# Nanobody substitutions against ribosomal protein S24e

The target was 30S ribosomal protein S24e from a Nitrososphaerales archaeon.

Target sequence: MAFEVIEERENPLLNRREVICVFPDGAGKITRADVVKAVSEKFSVPSEQIIPISIKHSHGIRDITATVYIYKNLDDAKRQLPKHIILRLLPKEERKKLLEQQRKPKEEKKQ

Starting nanobody, numbered sequentially along the chain: QVQLQESGGGLVQAGGSLRLSCAASGSISDDDDITWYRQAPGKQREWVATMLTEHLTVYASSVEGRFTLSRDNAKNTVYLQMNSLKPEDTAVYYCNLWSPDGDYWGQGTQVTVSS

Here is the predicted structure of the unmutated complex.
């Protein structure tokens, strides 16, 4: 599947690489999982290091534009990014574990 | 292409309540996440709450215990019940649909909480 990297920059302040890709004729064909796989292969990085931020498309345009961040250290991502973005990346069991930890202390306090 | 329309914003006194609605033009799938964000003037957009697949709800610590997500699939609508509102909750609230094929955003609804 063909795609183009139209922007790539290192962000040393946030310790991440920021990548913008265009997938020609990708509307209706490309998902976030496909984007992660393509970027993983292109940049030779593990899929776990690749965090999809957005996939934009407009009516009448079949190209999609994907923004992803690549983190060598996932602790930086967990510190910087909203919780729901991180939860989408974790296996369902780990997402449940984090939710239970957050809910247990507050539920006991409320009762 | 899915369109989202937020509603329910307005002016409210501190301690009051509002319910925001996010209505989708199409069906909301179990594979979709629905997220509320907010943005105050001059600040970065802030995550508020997300309803994940399998109906898991997660909240930012600043709103947990005060805000509650709910969903009406027959109306393709997600609600954000906001209780015990504070002036710091003042912002434009945006609804986001996170689907496997892309993001969809509403236009936003203004919430203003007076002290």

All structures and binding effects described here were computed rather than measured, and the predictions may be mistaken.

## Trial 1: T35E and D101S

Binder T35, in CDR1, hydrogen-bonded to target R88, while D101, in CDR3, bonded to target H57 through its backbone. Together, T35E and D101S had a neutral predicted effect, so the starting design remained the parent. E35 formed a salt bridge with R88, and S101 kept the backbone bond. The pair may simply have exchanged one polar contact for another of similar worth.

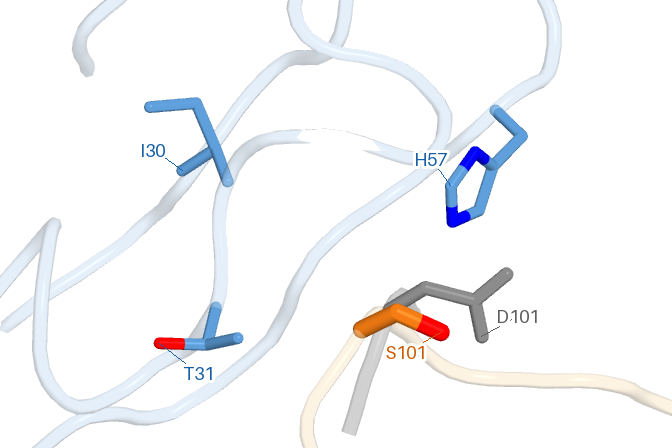
D101S near target I30, T31 and H57, with the old side chain in gray, the new one in orange and target residues in blue. The close-ups each come from a single predicted structure, whose polar contacts are dashed; the text counts only contacts that most of the models share.

## Trial 2: G102N

In CDR3, binder G102 only grazed target R32, I55 and H57. The predicted effect of G102N was negligible, and the parent was kept. N102 gained a backbone hydrogen bond to R32, but the neighboring binder residues D101, D103 and Y104 lost contacts with target S54 or H57, which may have canceled the gain.

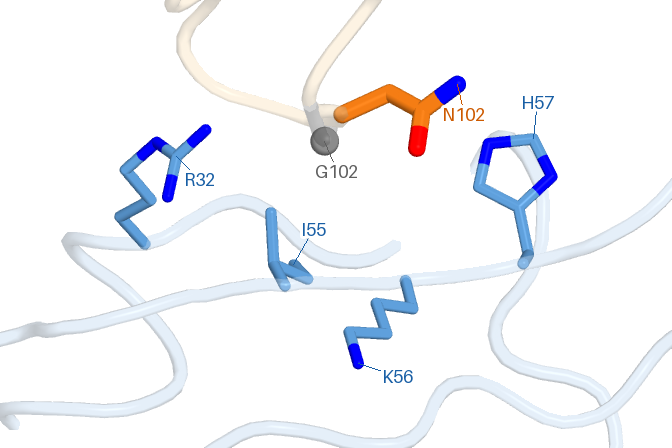
G102N with target R32, I55, K56 and H57.

## Trial 3: D101Y

This trial made D101Y alone, at the CDR3 residue whose backbone bonded to target H57. The predicted effect was positive, and the variant became the parent. Y101 preserved that bond and laid its ring against target G28, K29 and T31, while binder V58 reached target H84. The large aromatic side chain probably helped by covering a loop surface that neither aspartate nor serine had engaged.

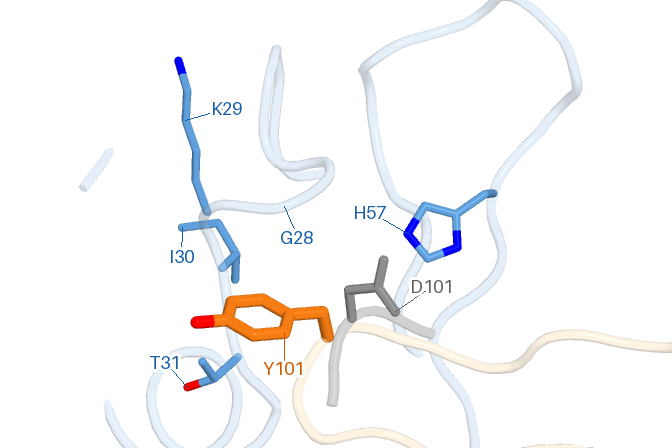
D101Y with target G28, K29, I30, T31 and H57.

## Trial 4: S99N

Binder S99, also in CDR3, made a backbone hydrogen bond to target R32. S99N had a positive predicted effect and was carried forward. N99 made the same bond, so its own contacts did not explain the gain. Elsewhere, binder T53 met target R95, and binder W98 and D103 settled against target I55, while binder D33 and T35 let go of target R88. A small readjustment of the loops may have been responsible.

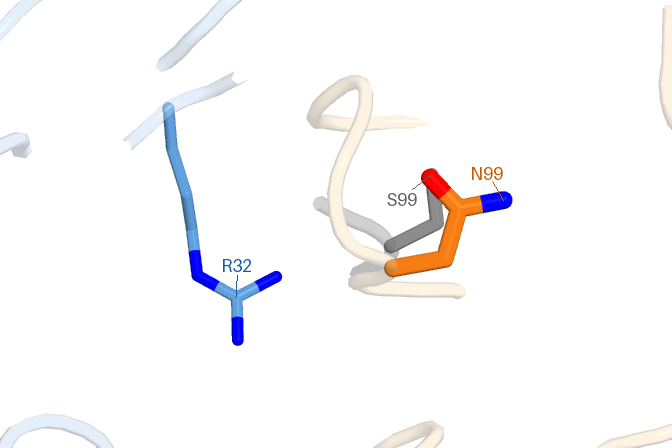
S99N beside target R32.

## Trial 5: L52I and W98K

Binder L52, in CDR2, rested on target L87 and R88, and W98, in CDR3, lay among target R32, P52, S54, I55 and R88. Combining L52I with W98K gave a strongly negative predicted effect, and both were dropped. I52 retained only L87, while K98 lost the tryptophan's packing and brought a positive charge close to R32. Repulsion and the missing ring were plausible causes, although the isoleucine's share could not be separated.

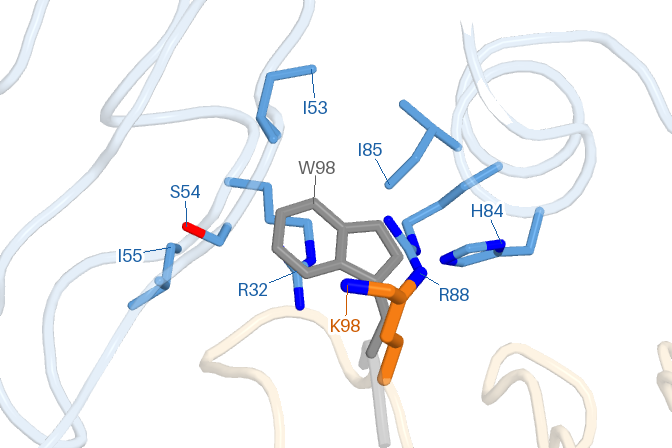
W98K with target R32, I53, S54, I55, H84, I85 and R88.

## Trial 6: P100Y

The backbone of binder P100, in CDR3, was hydrogen-bonded to that of target R32. With P100Y the predicted effect was about nil, leaving the parent unchanged. Y100 kept the bond and added contact with target T31. Binder D103 gained a backbone bond to target H57 as Y101 lost its own, so the loop seemed to have redistributed its contacts without net benefit.

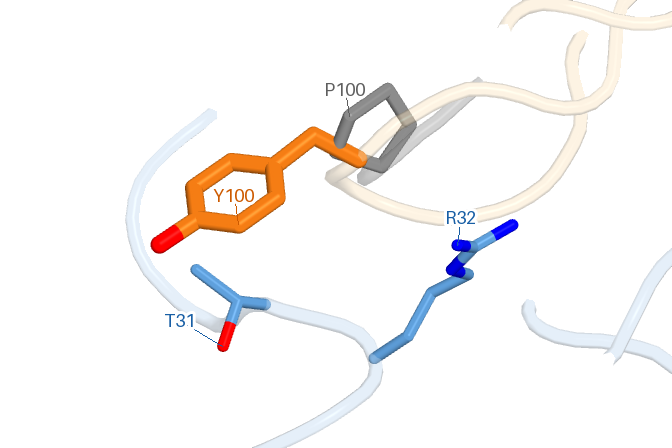
P100Y with target T31 and R32.

## Trial 7: V58Y

Binder V58, in CDR2, leaned on target L87. V58Y was not adopted, because its predicted effect was negative. The tyrosine touched both L87 and target L99, but binder W47, T53 and W98 lost contact with target K83, R95 and P52, respectively. The bulkier ring may have nudged the target's helical face out of its earlier fit.

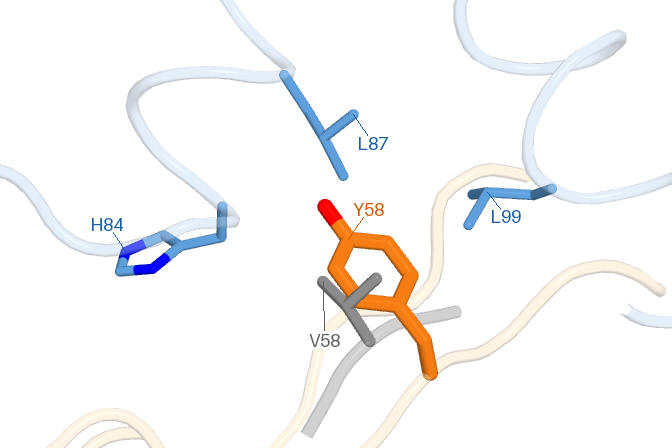
V58Y with target H84, L87 and L99.

## Trial 8: Y104W

In CDR3, binder Y104 both lay against target H57 and hydrogen-bonded to it. For Y104W the predicted effect was sharply negative, and the parent stood. W104 still touched H57, but the hydrogen bond disappeared and the binder shifted, separating its W47 and T50 from target K83 and H84. Tryptophan is larger and lacks tyrosine's hydroxyl, and either difference could have upset the fit.

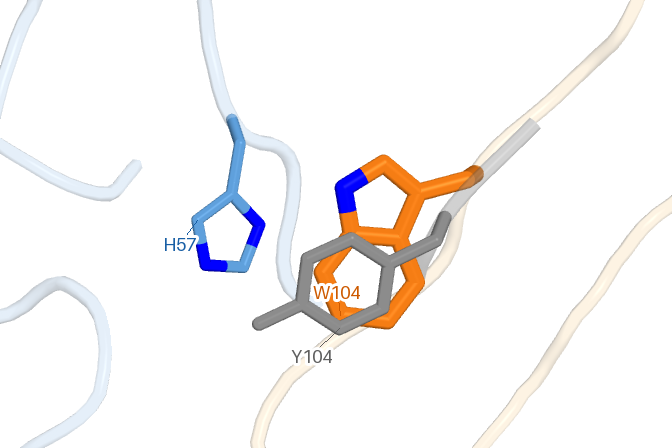
Y104W beside target H57.

## Trial 9: L56Q

Binder L56, in CDR2, sat against L98, L99 and Q102 on a target helix. A negative predicted effect followed from L56Q, which was set aside. Q56 hydrogen-bonded to target R95 and still touched L99, but R95 lost its contacts with binder D33 and T53. The polar amide may have suited the leucine patch poorly, or competed for the arginine.

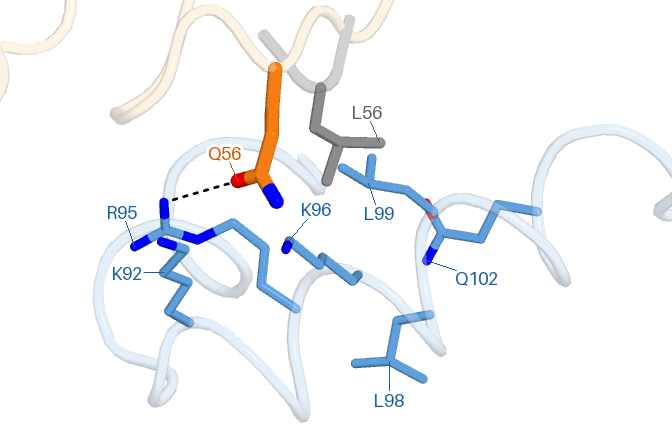
L56Q with target K92, R95, K96, L98, L99 and Q102.

## Trial 10: D33T and P100Y

In the parent, binder D33 of CDR1 formed a salt bridge with target R95, and P100 shared a backbone bond with target R32. D33T and P100Y together had a positive predicted effect and gave the new parent. T33 nestled against target R88, while Y100 touched target T31 and kept the backbone bond. Binder D31 now hydrogen-bonded to R95 through the backbone, and binder H55 and W98 reached target L99 and L89, respectively.

P100Y alone had been neutral on the same parent, which pointed to D33T or to cooperation between the two. Threonine, never tested alone, may have allowed a closer fit against the helix.

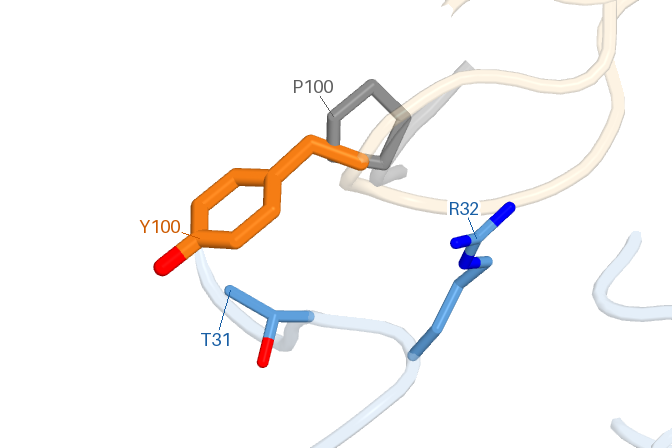
P100Y with target T31 and R32.

## Trial 11: T53Y and W98Q

Binder T53, in CDR2, touched target R95, and W98 was surrounded by target R32, P52, I55, R88 and L89. The predicted effect of T53Y with W98Q was strongly negative, so neither was retained. Y53 contacted target K96 instead. Q98 still touched both arginines and hydrogen-bonded to R88, but no longer reached P52, I55 or L89. Losing that nonpolar contact probably hurt, though T53Y may also have contributed.

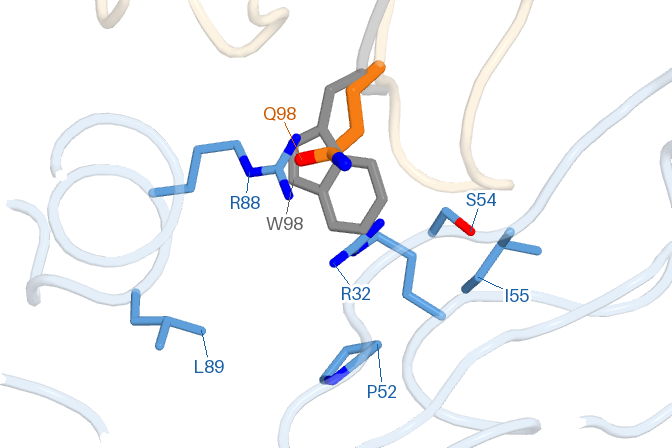
W98Q with target R32, P52, S54, I55, R88 and L89.

## Trial 12: L56G

L56G removed the binder side chain that lay against target L98, L99 and Q102. The predicted effect was essentially neutral, and leucine stayed in the parent. G56 scarcely brushed L99, while binder D30 gained a salt bridge to target K92 and binder L52 met target R95, perhaps in compensation. Since leucine was dispensable here, the earlier glutamine penalty more likely came from what glutamine introduced than from lost packing.

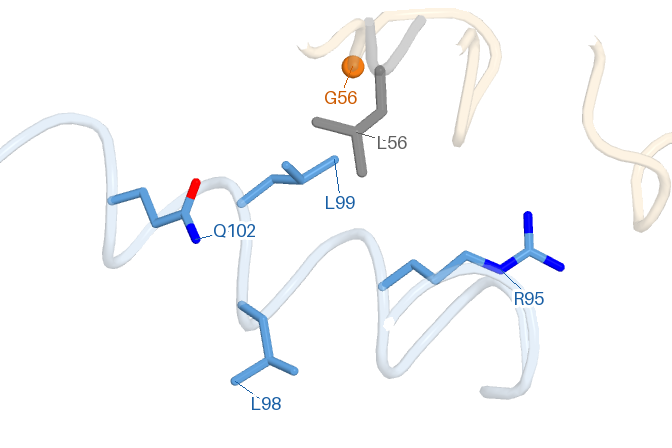
L56G with target R95, L98, L99 and Q102.

## Trial 13: L56K and Y100V

This trial paired L56K, at the binder residue facing target L98, L99 and Q102, with Y100V, at the one touching target T31 and bonding to R32. The predicted effect was severely negative, and the pair was discarded. No reliable binding arrangement emerged, so new contacts could not be assigned. Lysine may have been repelled by the basic target helix, or the branched valine may have strained CDR3.

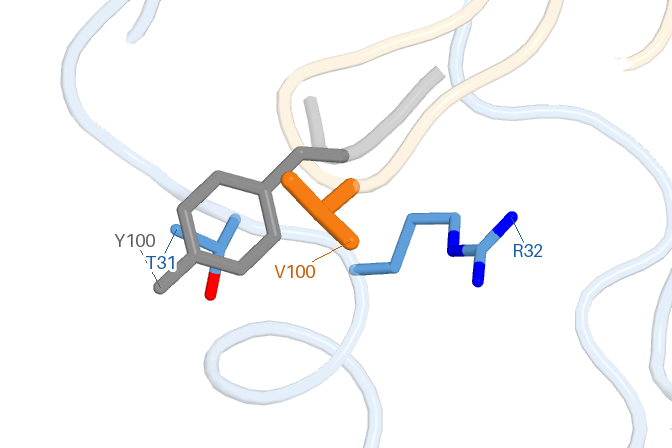
Y100V laid onto the parent's pose, with target T31 and R32.

## Trial 14: W98L

W98L changed only the binder tryptophan lying among target R32, P52, I55, R88 and L89. Its predicted effect was strongly negative, and the parent was retained. The model could not place this variant with confidence. Hydrophobicity alone was apparently insufficient: a broad aromatic ring can span nonpolar residues and also lie against arginines, which leucine, glutamine and lysine would all do less well.

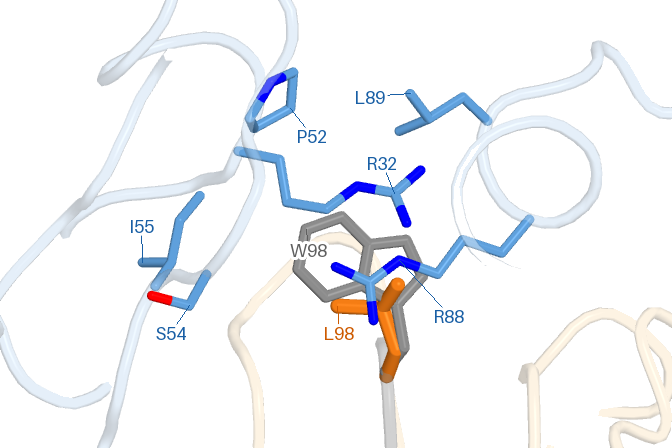
W98L laid onto the parent's pose, with target R32, P52, S54, I55, R88 and L89.

## Trial 15: D30W

Binder D30, in CDR1, had no consistent contact with the target. D30W produced a large negative predicted effect and was rejected. W30 found no lasting partner either, but the binder moved, and its W47 and D103 lost contact with target K83 and I55. Direct contacts did not explain this; an altered loop shape or the loss of negative charge near a basic surface might have.

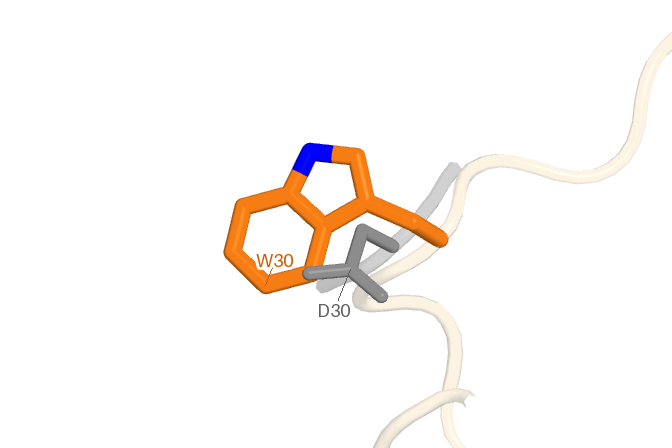
D30W with the old binder laid onto the new pose and no target residue close enough to draw.

## Trial 16: Y100L

Binder Y100 rested on target T31, with its backbone bonded to that of R32. Y100L had no appreciable predicted effect, so tyrosine was kept. L100 reproduced both interactions, and binder N99 regained a backbone bond to R32. An aromatic ring therefore seemed unnecessary at this position.

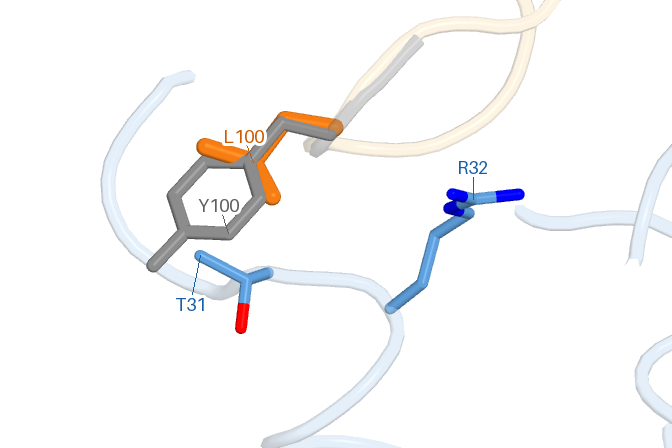
Y100L with target T31 and R32.

## Trial 17: D103W

Binder D103, in CDR3, lay along target S54 and I55, shared backbone hydrogen bonds with target I55 and H57, and formed a salt bridge with target R88. The predicted effect of D103W was heavily negative, and the parent stayed. The variant had no dependable modeled position on the target. Tryptophan removed the charge and probably crowded the close pairing of backbones.

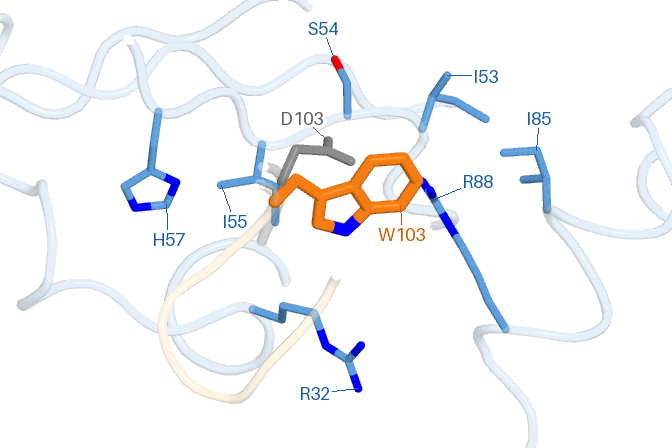
D103W laid onto the parent's pose, with target R32, I53, S54, I55, H57, I85 and R88.

## The resulting design

The best design came from trial 10 and carried D33T, S99N, P100Y and D101Y. Its predicted binding was far better than that of the starting nanobody, and its interface was modeled with confidence.

Final sequence: QVQLQESGGGLVQAGGSLRLSCAASGSISDDDTITWYRQAPGKQREWVATMLTEHLTVYASSVEGRFTLSRDNAKNTVYLQMNSLKPEDTAVYYCNLWNYYGDYWGQGTQVTVSS

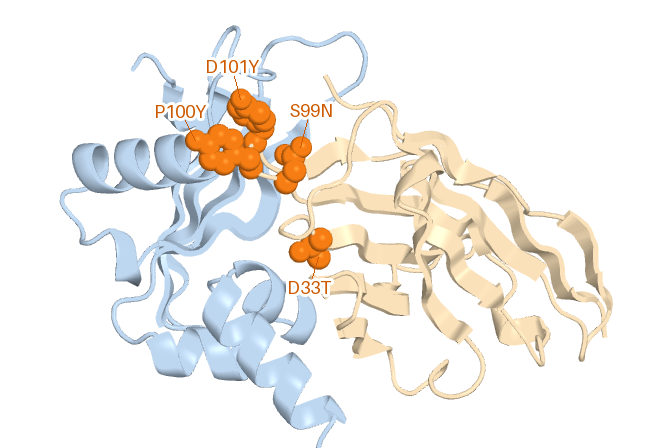
The final complex, with the target in pale blue, the binder in pale orange and side chains that differ from the start as orange spheres.

## What the target wants from a binder

The predictions favored an interface centered on CDR3. That meant tryptophan at binder position 98, between target R32 and R88; aspartate at 103, pairing with the target's I55–H57 strand and with R88; tyrosine at 104, against target H57; and tyrosine at 101, covering the target's G28–T31 loop. Asparagine was preferred to serine at 99, while 100 accepted tyrosine or leucine with its backbone bond intact.

Along the target's helices, binder Y37 and W47 held H84, and L52 and V58 covered L87. The predictions favored threonine at binder position 33, at least alongside Y100, and either leucine or glycine at 56.

They disfavored smaller replacements for binder W98, tryptophan at 30, 103 or 104, tyrosine at 58 and glutamine at 56. Added lysines also looked unpromising against this basic surface, though they were tested only alongside other substitutions. An extra hydrogen bond or salt bridge did not by itself signal better predicted binding; the surrounding fit seemed to matter more.